# Reshaping a minibinder against a phage tail protein

The starting design is a 65-residue minibinder that lays a helix and several strands against a bacterial phage tail protein. All structures and outcomes here are computed, and none has been measured.

Target sequence: MSAPFIGEIRMAGFSYAPQPGWALCDGRVLAISQNPALFALIGITYGGDGQNTFALPDLRSRVPVNEGSAPGLSSYLLGQRSGIESVTLSYASLPSHSHALNVSSADGTLPTPVGEFLAKPIDKLGNADMQDFASAPNSIMNPTAVSGIPNSGQAHPNLQPYLCVNFIIALEGIFPSRN

Starting binder: DRYTRRVEVPPEDREDFLRFAYNRFLELAKGATVILKEDGLRVRFANGKRTRFRFDGDEMRIESD

The binder's helix presents Phe17, Phe20, Phe25 and Leu28 to a hydrophobic surface formed by the target's Pro36, Phe39, Ala40, Leu41 and Phe175. Its first strand and the following loop make backbone hydrogen bonds with the target's Gly173 and Phe175, while later strands cover target residues Ile32, Ser33 and Pro36. Each round modifies the baseline, the best design so far.

## Round 1: Phe17Leu

Phe17Leu is computed to be unfavorable. The original helix residue packs against the target's Phe175, whereas leucine cannot be placed reliably. A smaller, nonaromatic side chain may cover that ring less well.

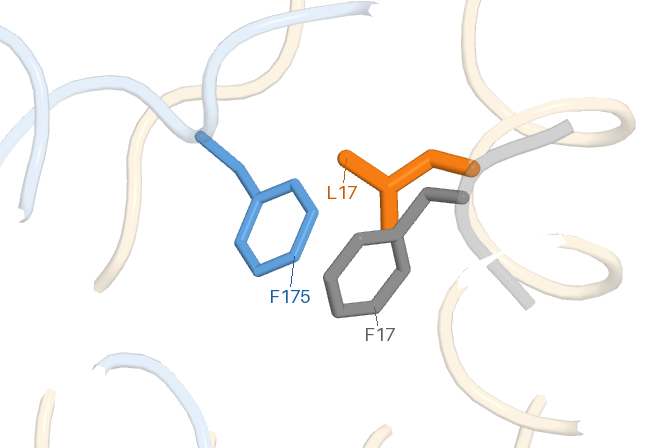
Phe17Leu beside Phe175, with the old side chain gray, the new one orange and target residues blue. Dashes in these pictures mark polar contacts in a single prediction; the text goes by what most predictions agree on, which may be fewer bonds.

## Round 2: Phe20Arg

Predicted affinity is lower with Phe20Arg. Phenylalanine reaches from the helix to the target's Ala40, Leu41, Phe175 and Arg178. Arginine hydrogen bonds to the target's Pro176 backbone, but gives up the hydrophobic contacts and brings positive charge close to Arg178, probably a poor trade.

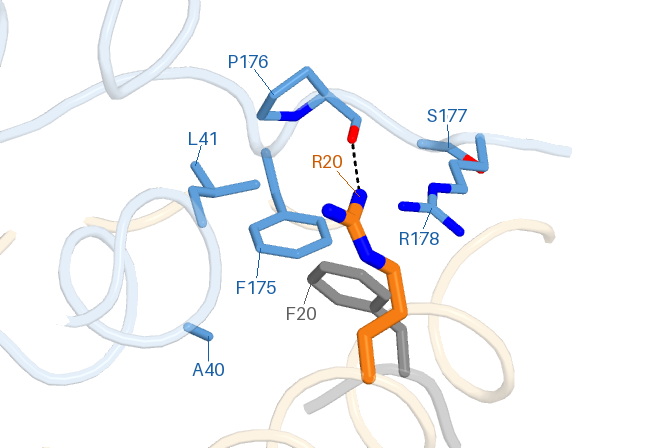
Phe20Arg with the target's Ala40, Leu41, Phe175, Pro176 and Arg178.

## Round 3: Thr51Ala

Thr51Ala leaves predicted affinity about the same, so threonine stays. On the fourth strand, alanine still touches the target's Pro36 but cannot hydrogen bond to its Ser33 backbone. Either that bond contributes little or the smaller side chain compensates.

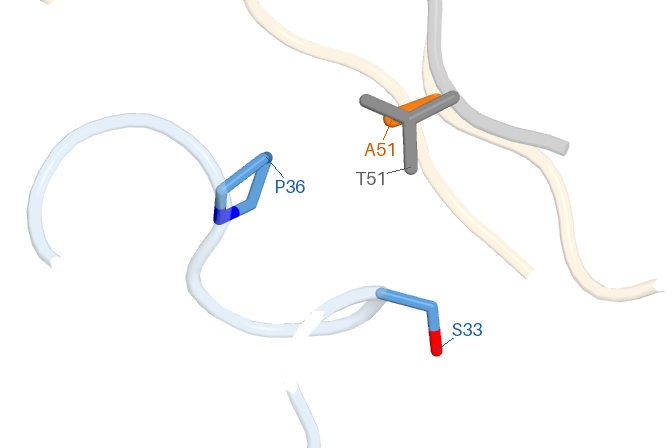
Thr51Ala near the target's Ser33 and Pro36.

## Round 4: Phe25Trp + Asn47His

Together, Phe25Trp + Asn47His are expected to reduce affinity. Helix residue Phe25 rests on the target's Pro36 and Phe39, and loop residue Asn47 hydrogen bonds to its Asn52. Neither replacement has a dependable modelled position. The larger rings may fit poorly, though either substitution could be responsible.

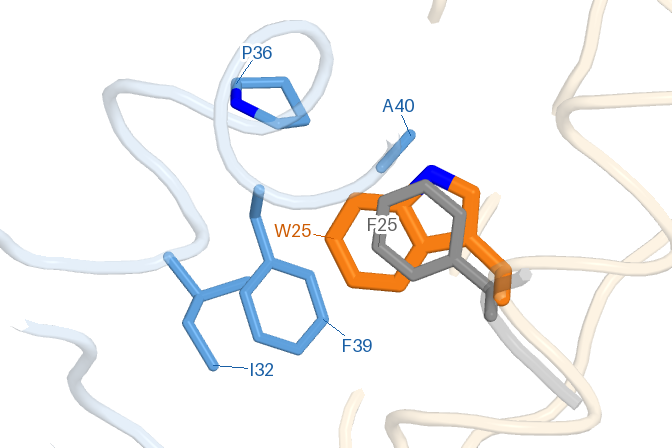
Phe25Trp among the target's Ile32, Pro36, Phe39 and Ala40.

## Round 5: Phe20Trp

Phe20Trp is computed to be unfavorable. Tryptophan touches the same target residues as phenylalanine, so the contacts do not explain the loss. Taken with the arginine result, this suggests that the site prefers phenylalanine's size and shape as well as its hydrophobicity.

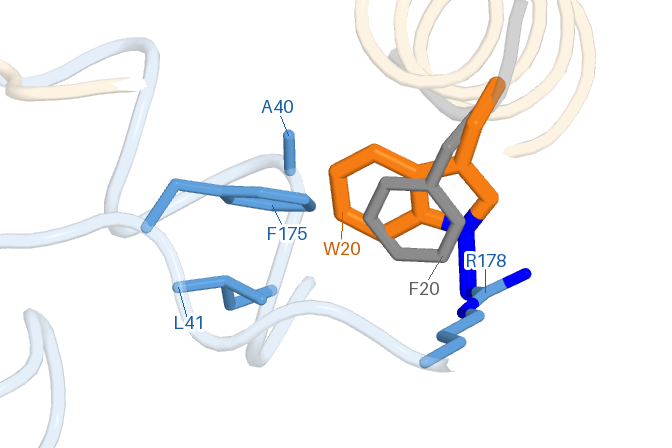
Phe20Trp against the target's Ala40, Leu41, Phe175 and Arg178.

## Round 6: Asp13Ala + Asp16Ser + Ile62Glu

With Asp13Ala + Asp16Ser + Ile62Glu, predicted affinity is lower. The helix loses its hydrogen bonds to the target's Ser177 and Asn179, and binder Phe20 loses contact with target Ala40. On the last strand, Glu62 keeps isoleucine's contact with the target's Pro36 and bonds to its Ala37 backbone. That gain apparently cannot offset the losses.

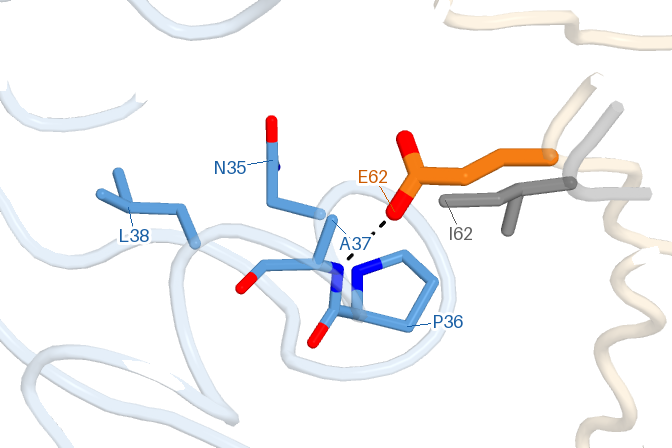
Ile62Glu beside the target's Pro36 and Ala37.

## Round 7: Asp16Glu + Phe45Tyr

Asp16Glu + Phe45Tyr is expected to enhance affinity, and the pair enters the baseline. Aspartate bonded only to the target's Asn179. The longer glutamate also bonds to Ser177 and the Arg178 backbone, and packs against Phe175. On the third strand, Tyr45 preserves contact with the target's Ile32 and Ser33. Glutamate's reach is a plausible explanation, but neither substitution is tested alone.

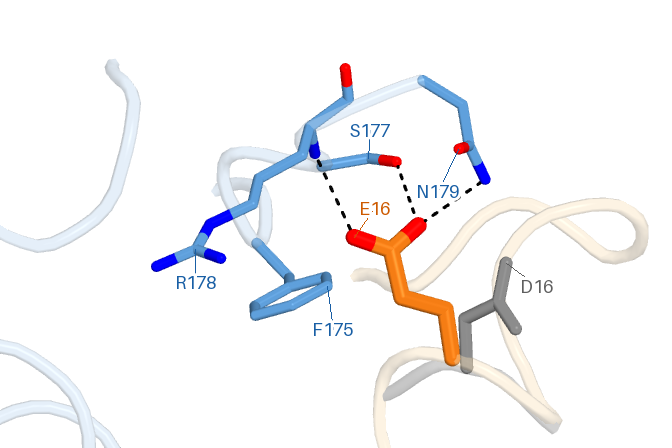
Asp16Glu with the target's Phe175, Ser177, Arg178 and Asn179.

## Round 8: Arg6Tyr + Val9Leu

The combination Arg6Tyr + Val9Leu is computed to be unfavorable. Leu9 makes fuller contact with the target's Phe175 than valine did, but Tyr6 loses arginine's contact with target Glu172 and its backbone pairing with Gly173. Binder Arg5 also lets go of the target's Asn35 and Leu171. Disturbing the first strand may cost more than the added packing returns.

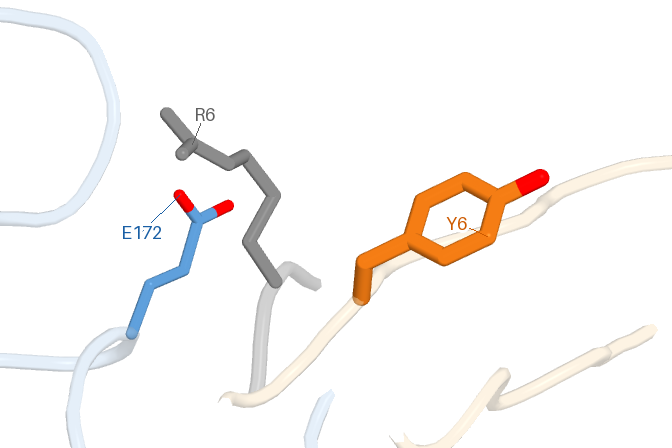
Arg6Tyr next to the target's Glu172.

## Round 9: Thr51Ser

Predicted affinity is higher with Thr51Ser, which is carried forward. Serine keeps threonine's contacts with the target's Ser33 and Pro36. Elsewhere, binder Arg5 gains a bond to the target's Gln34 backbone, and binder Val7 reaches Phe175. Since alanine was neutral, the benefit may come from shedding a methyl group while retaining the hydroxyl.

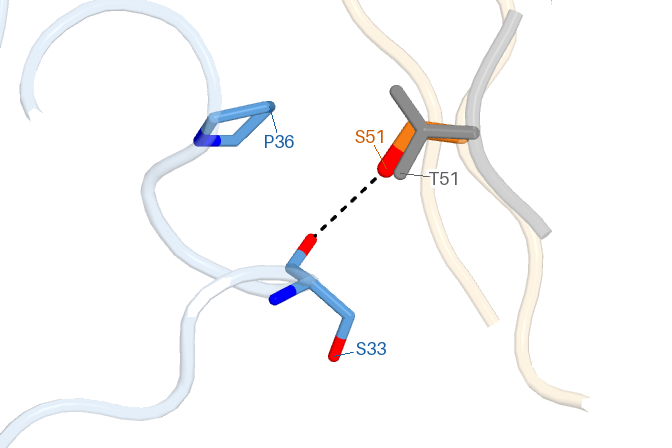
Thr51Ser near the target's Ser33 and Pro36.

## Round 10: Arg24Leu + Phe25Met + Ile62Trp

Arg24Leu + Phe25Met + Ile62Trp is expected to reduce affinity sharply. Leucine cannot reproduce Arg24's hydrogen bonds to the target's Ala40 and Leu41 backbone. Methionine removes a ring from the target's Pro36 and Phe39, while tryptophan adds bulk beside Pro36. The new residues' positions are uncertain, and the blame cannot be divided.

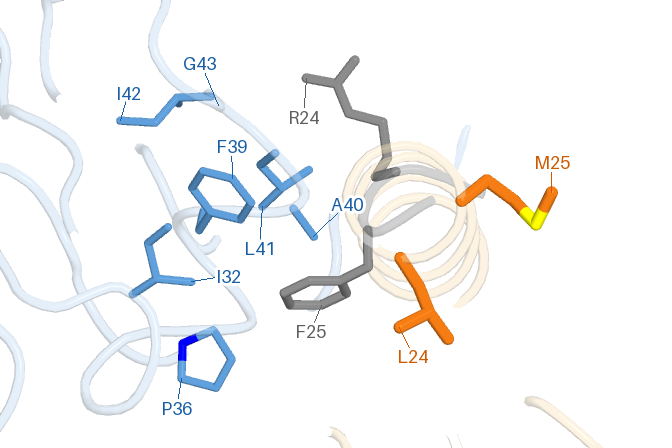
Phe25Met + Arg24Leu laid onto the earlier design's pose, near the target's Pro36, Phe39, Ala40 and Leu41.

## Round 11: Glu8Arg + Asp13Arg + Lys49Ala

Predicted affinity is essentially unchanged by Glu8Arg + Asp13Arg + Lys49Ala, and the baseline stands. Arg8 keeps the bonds to the target's Gly173 and Phe175, which use the backbone and so can survive a charge reversal. Position 13 switches from the target's Asn179 to Ser177, while binder Glu16 loses some neighboring contacts. Ala49 only grazes target Ser33, where lysine had packed.

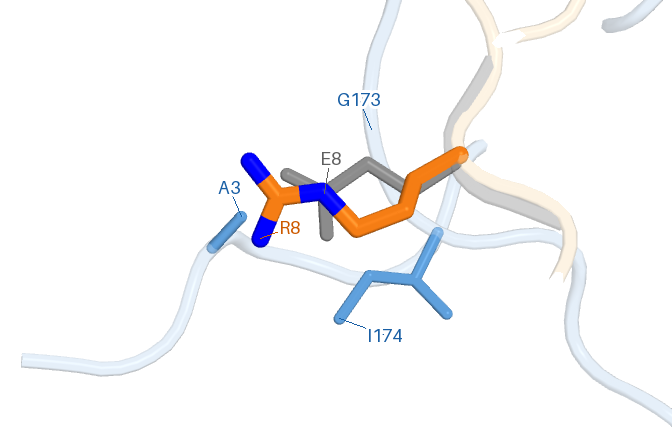
Glu8Arg alongside the target's Gly173 and Ile174.

## Round 12: Thr4Asn + Ala21Arg + Asn47Ser

Predicted affinity is far lower with Thr4Asn + Ala21Arg + Asn47Ser. Thr4 and Ala21 only brushed the target's Glu172 and Ala40, respectively, while Asn47 bonded to its Asn52. None of the replacements can be located with confidence. A long, charged arginine facing the hydrophobic surface is a reasonable suspect, though an unproven one.

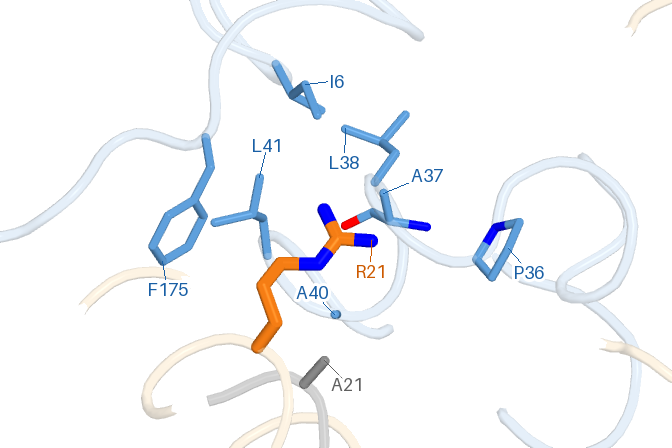
Ala21Arg laid onto the earlier design's pose, near the target's Pro36, Ala40, Leu41 and Phe175.

## Round 13: Arg5Leu + Glu8Asp + Lys30Met

Arg5Leu + Glu8Asp + Lys30Met is computed to be strongly unfavorable. Leu5 loses arginine's salt bridge with the target's Glu172 and its hydrogen bonds to Gln34 and Asn35. Met30 drops lysine's bond to the target's Asp49 backbone, while Asp8 preserves glutamate's contacts. Losing the polar links of the positively charged side chains may explain the decline.

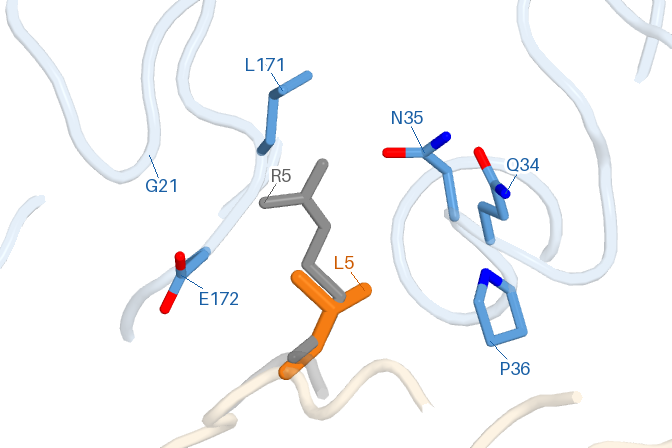
Arg5Leu among the target's Gln34, Asn35, Leu171 and Glu172.

## Round 14: Tyr3Thr + Thr4Val + Asp13Arg

Tyr3Thr + Thr4Val + Asp13Arg is expected to enhance affinity and becomes the baseline. Thr3 maintains tyrosine's contacts with the target's Gln34. Val4 has no lasting target contact, but binder Arg6 gains a backbone bond to target Glu172. Arg13 bonds to the target's Ser177 and Asn179 backbone, where aspartate reached only Asn179. Because Asp13Arg also appeared in a neutral combination, it cannot take sole credit.

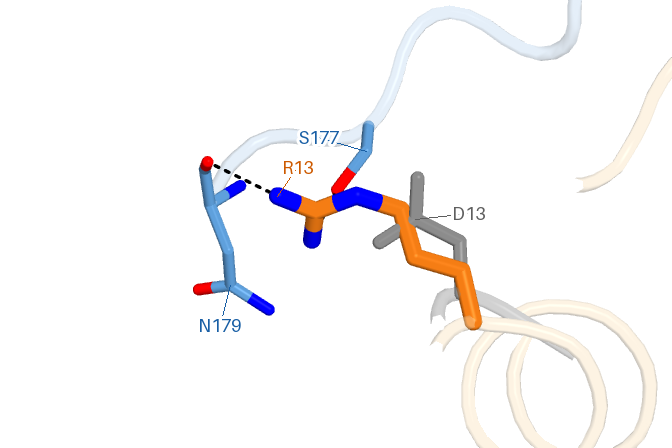
Asp13Arg with the target's Ser177 and Asn179.

## Round 15: Arg13Thr + Leu28Gln

Arg13Thr + Leu28Gln makes little difference to predicted affinity and is not kept. Thr13 trades arginine's hydrogen bonds for packing on the target's Phe175 and Ser177, and binder Glu16 recovers contacts nearby. Gln28 leaves the target's Phe39 and bonds to its Ile44 backbone. These exchanges may roughly cancel.

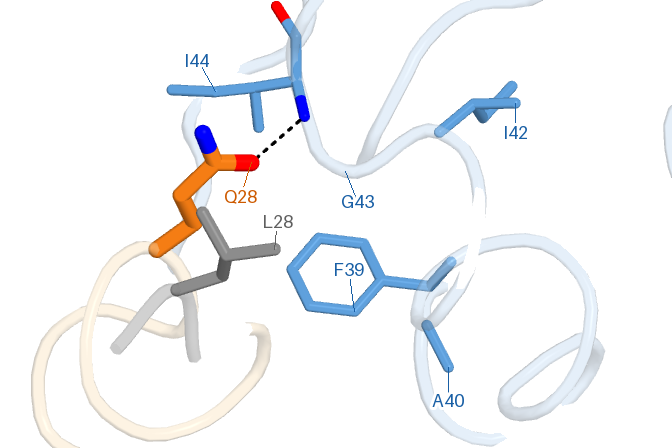
Leu28Gln near the target's Phe39 and Ile44.

## Round 16: Ala21Val + Asn47Ser

Ala21Val + Asn47Ser is computed to be favorable, and both are kept. Valine packs against the target's Ala40, which alanine did not steadily touch, and binder Phe25 gains contact with target Ile32. Ser47 has less contact with the target's Asn52 than asparagine had. Snugger hydrophobic packing is the likelier cause, and serine's presence here adds to the suspicion of Arg21 in round 12.

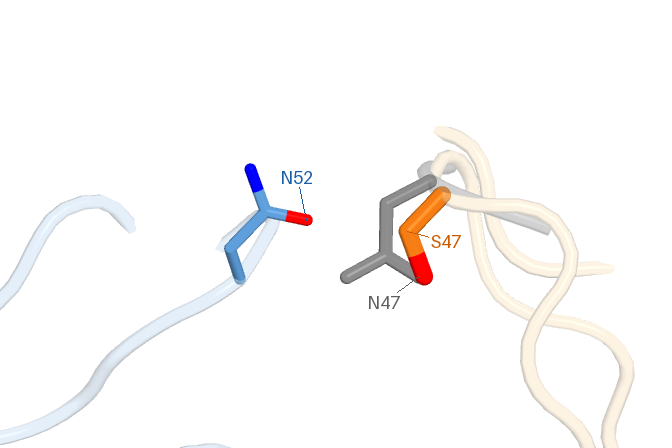
Asn47Ser beside the target's Asn52.

## The final design

The round 16 design is the best overall, with a confidently modelled interface and much higher predicted affinity than the start. It carries Tyr3Thr + Thr4Val + Asp13Arg + Asp16Glu + Ala21Val + Phe45Tyr + Asn47Ser + Thr51Ser.

Final binder: DRTVRRVEVPPERREEFLRFVYNRFLELAKGATVILKEDGLRVRYASGKRSRFRFDGDEMRIESD

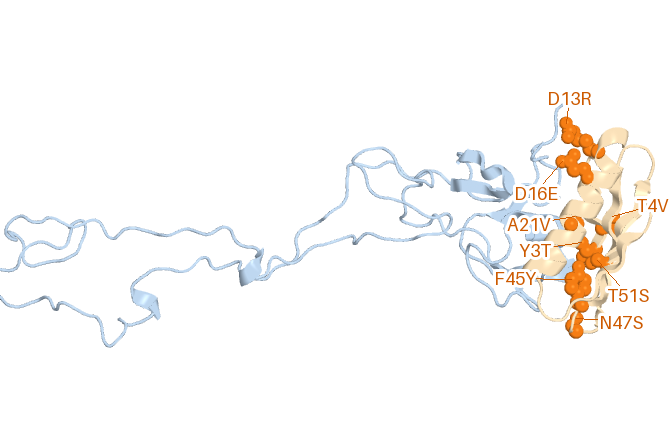
The final complex, with the target pale blue, the binder pale orange and side chains that differ from the start as orange spheres.

## What this target wants

The predictions favor a closely fitted hydrophobic helix face over the target's Pro36, Phe39, Ala40, Leu41 and Phe175. Single substitutions support phenylalanine at binder positions 17 and 20. Combined ones suggest keeping Phe25, using a compact hydrophobe such as valine at 21, and retaining Arg24 to bond with the target's backbone.

Around that center, the models favor polar side chains of suitable length: Arg5 near the target's Asn35 and Glu172, Glu16 toward Ser177, and a small serine at 51 against the Ser33 backbone. Binder positions 6, 8 and 30 supply backbone pairing worth preserving, while 13 and 28 appear more tolerant.

The predictions argue against shrinking Phe17, enlarging Phe20 or putting positive charge into the hydrophobic center. With less certainty, they also discourage replacing Arg5, Arg6 or Arg24 with uncharged side chains.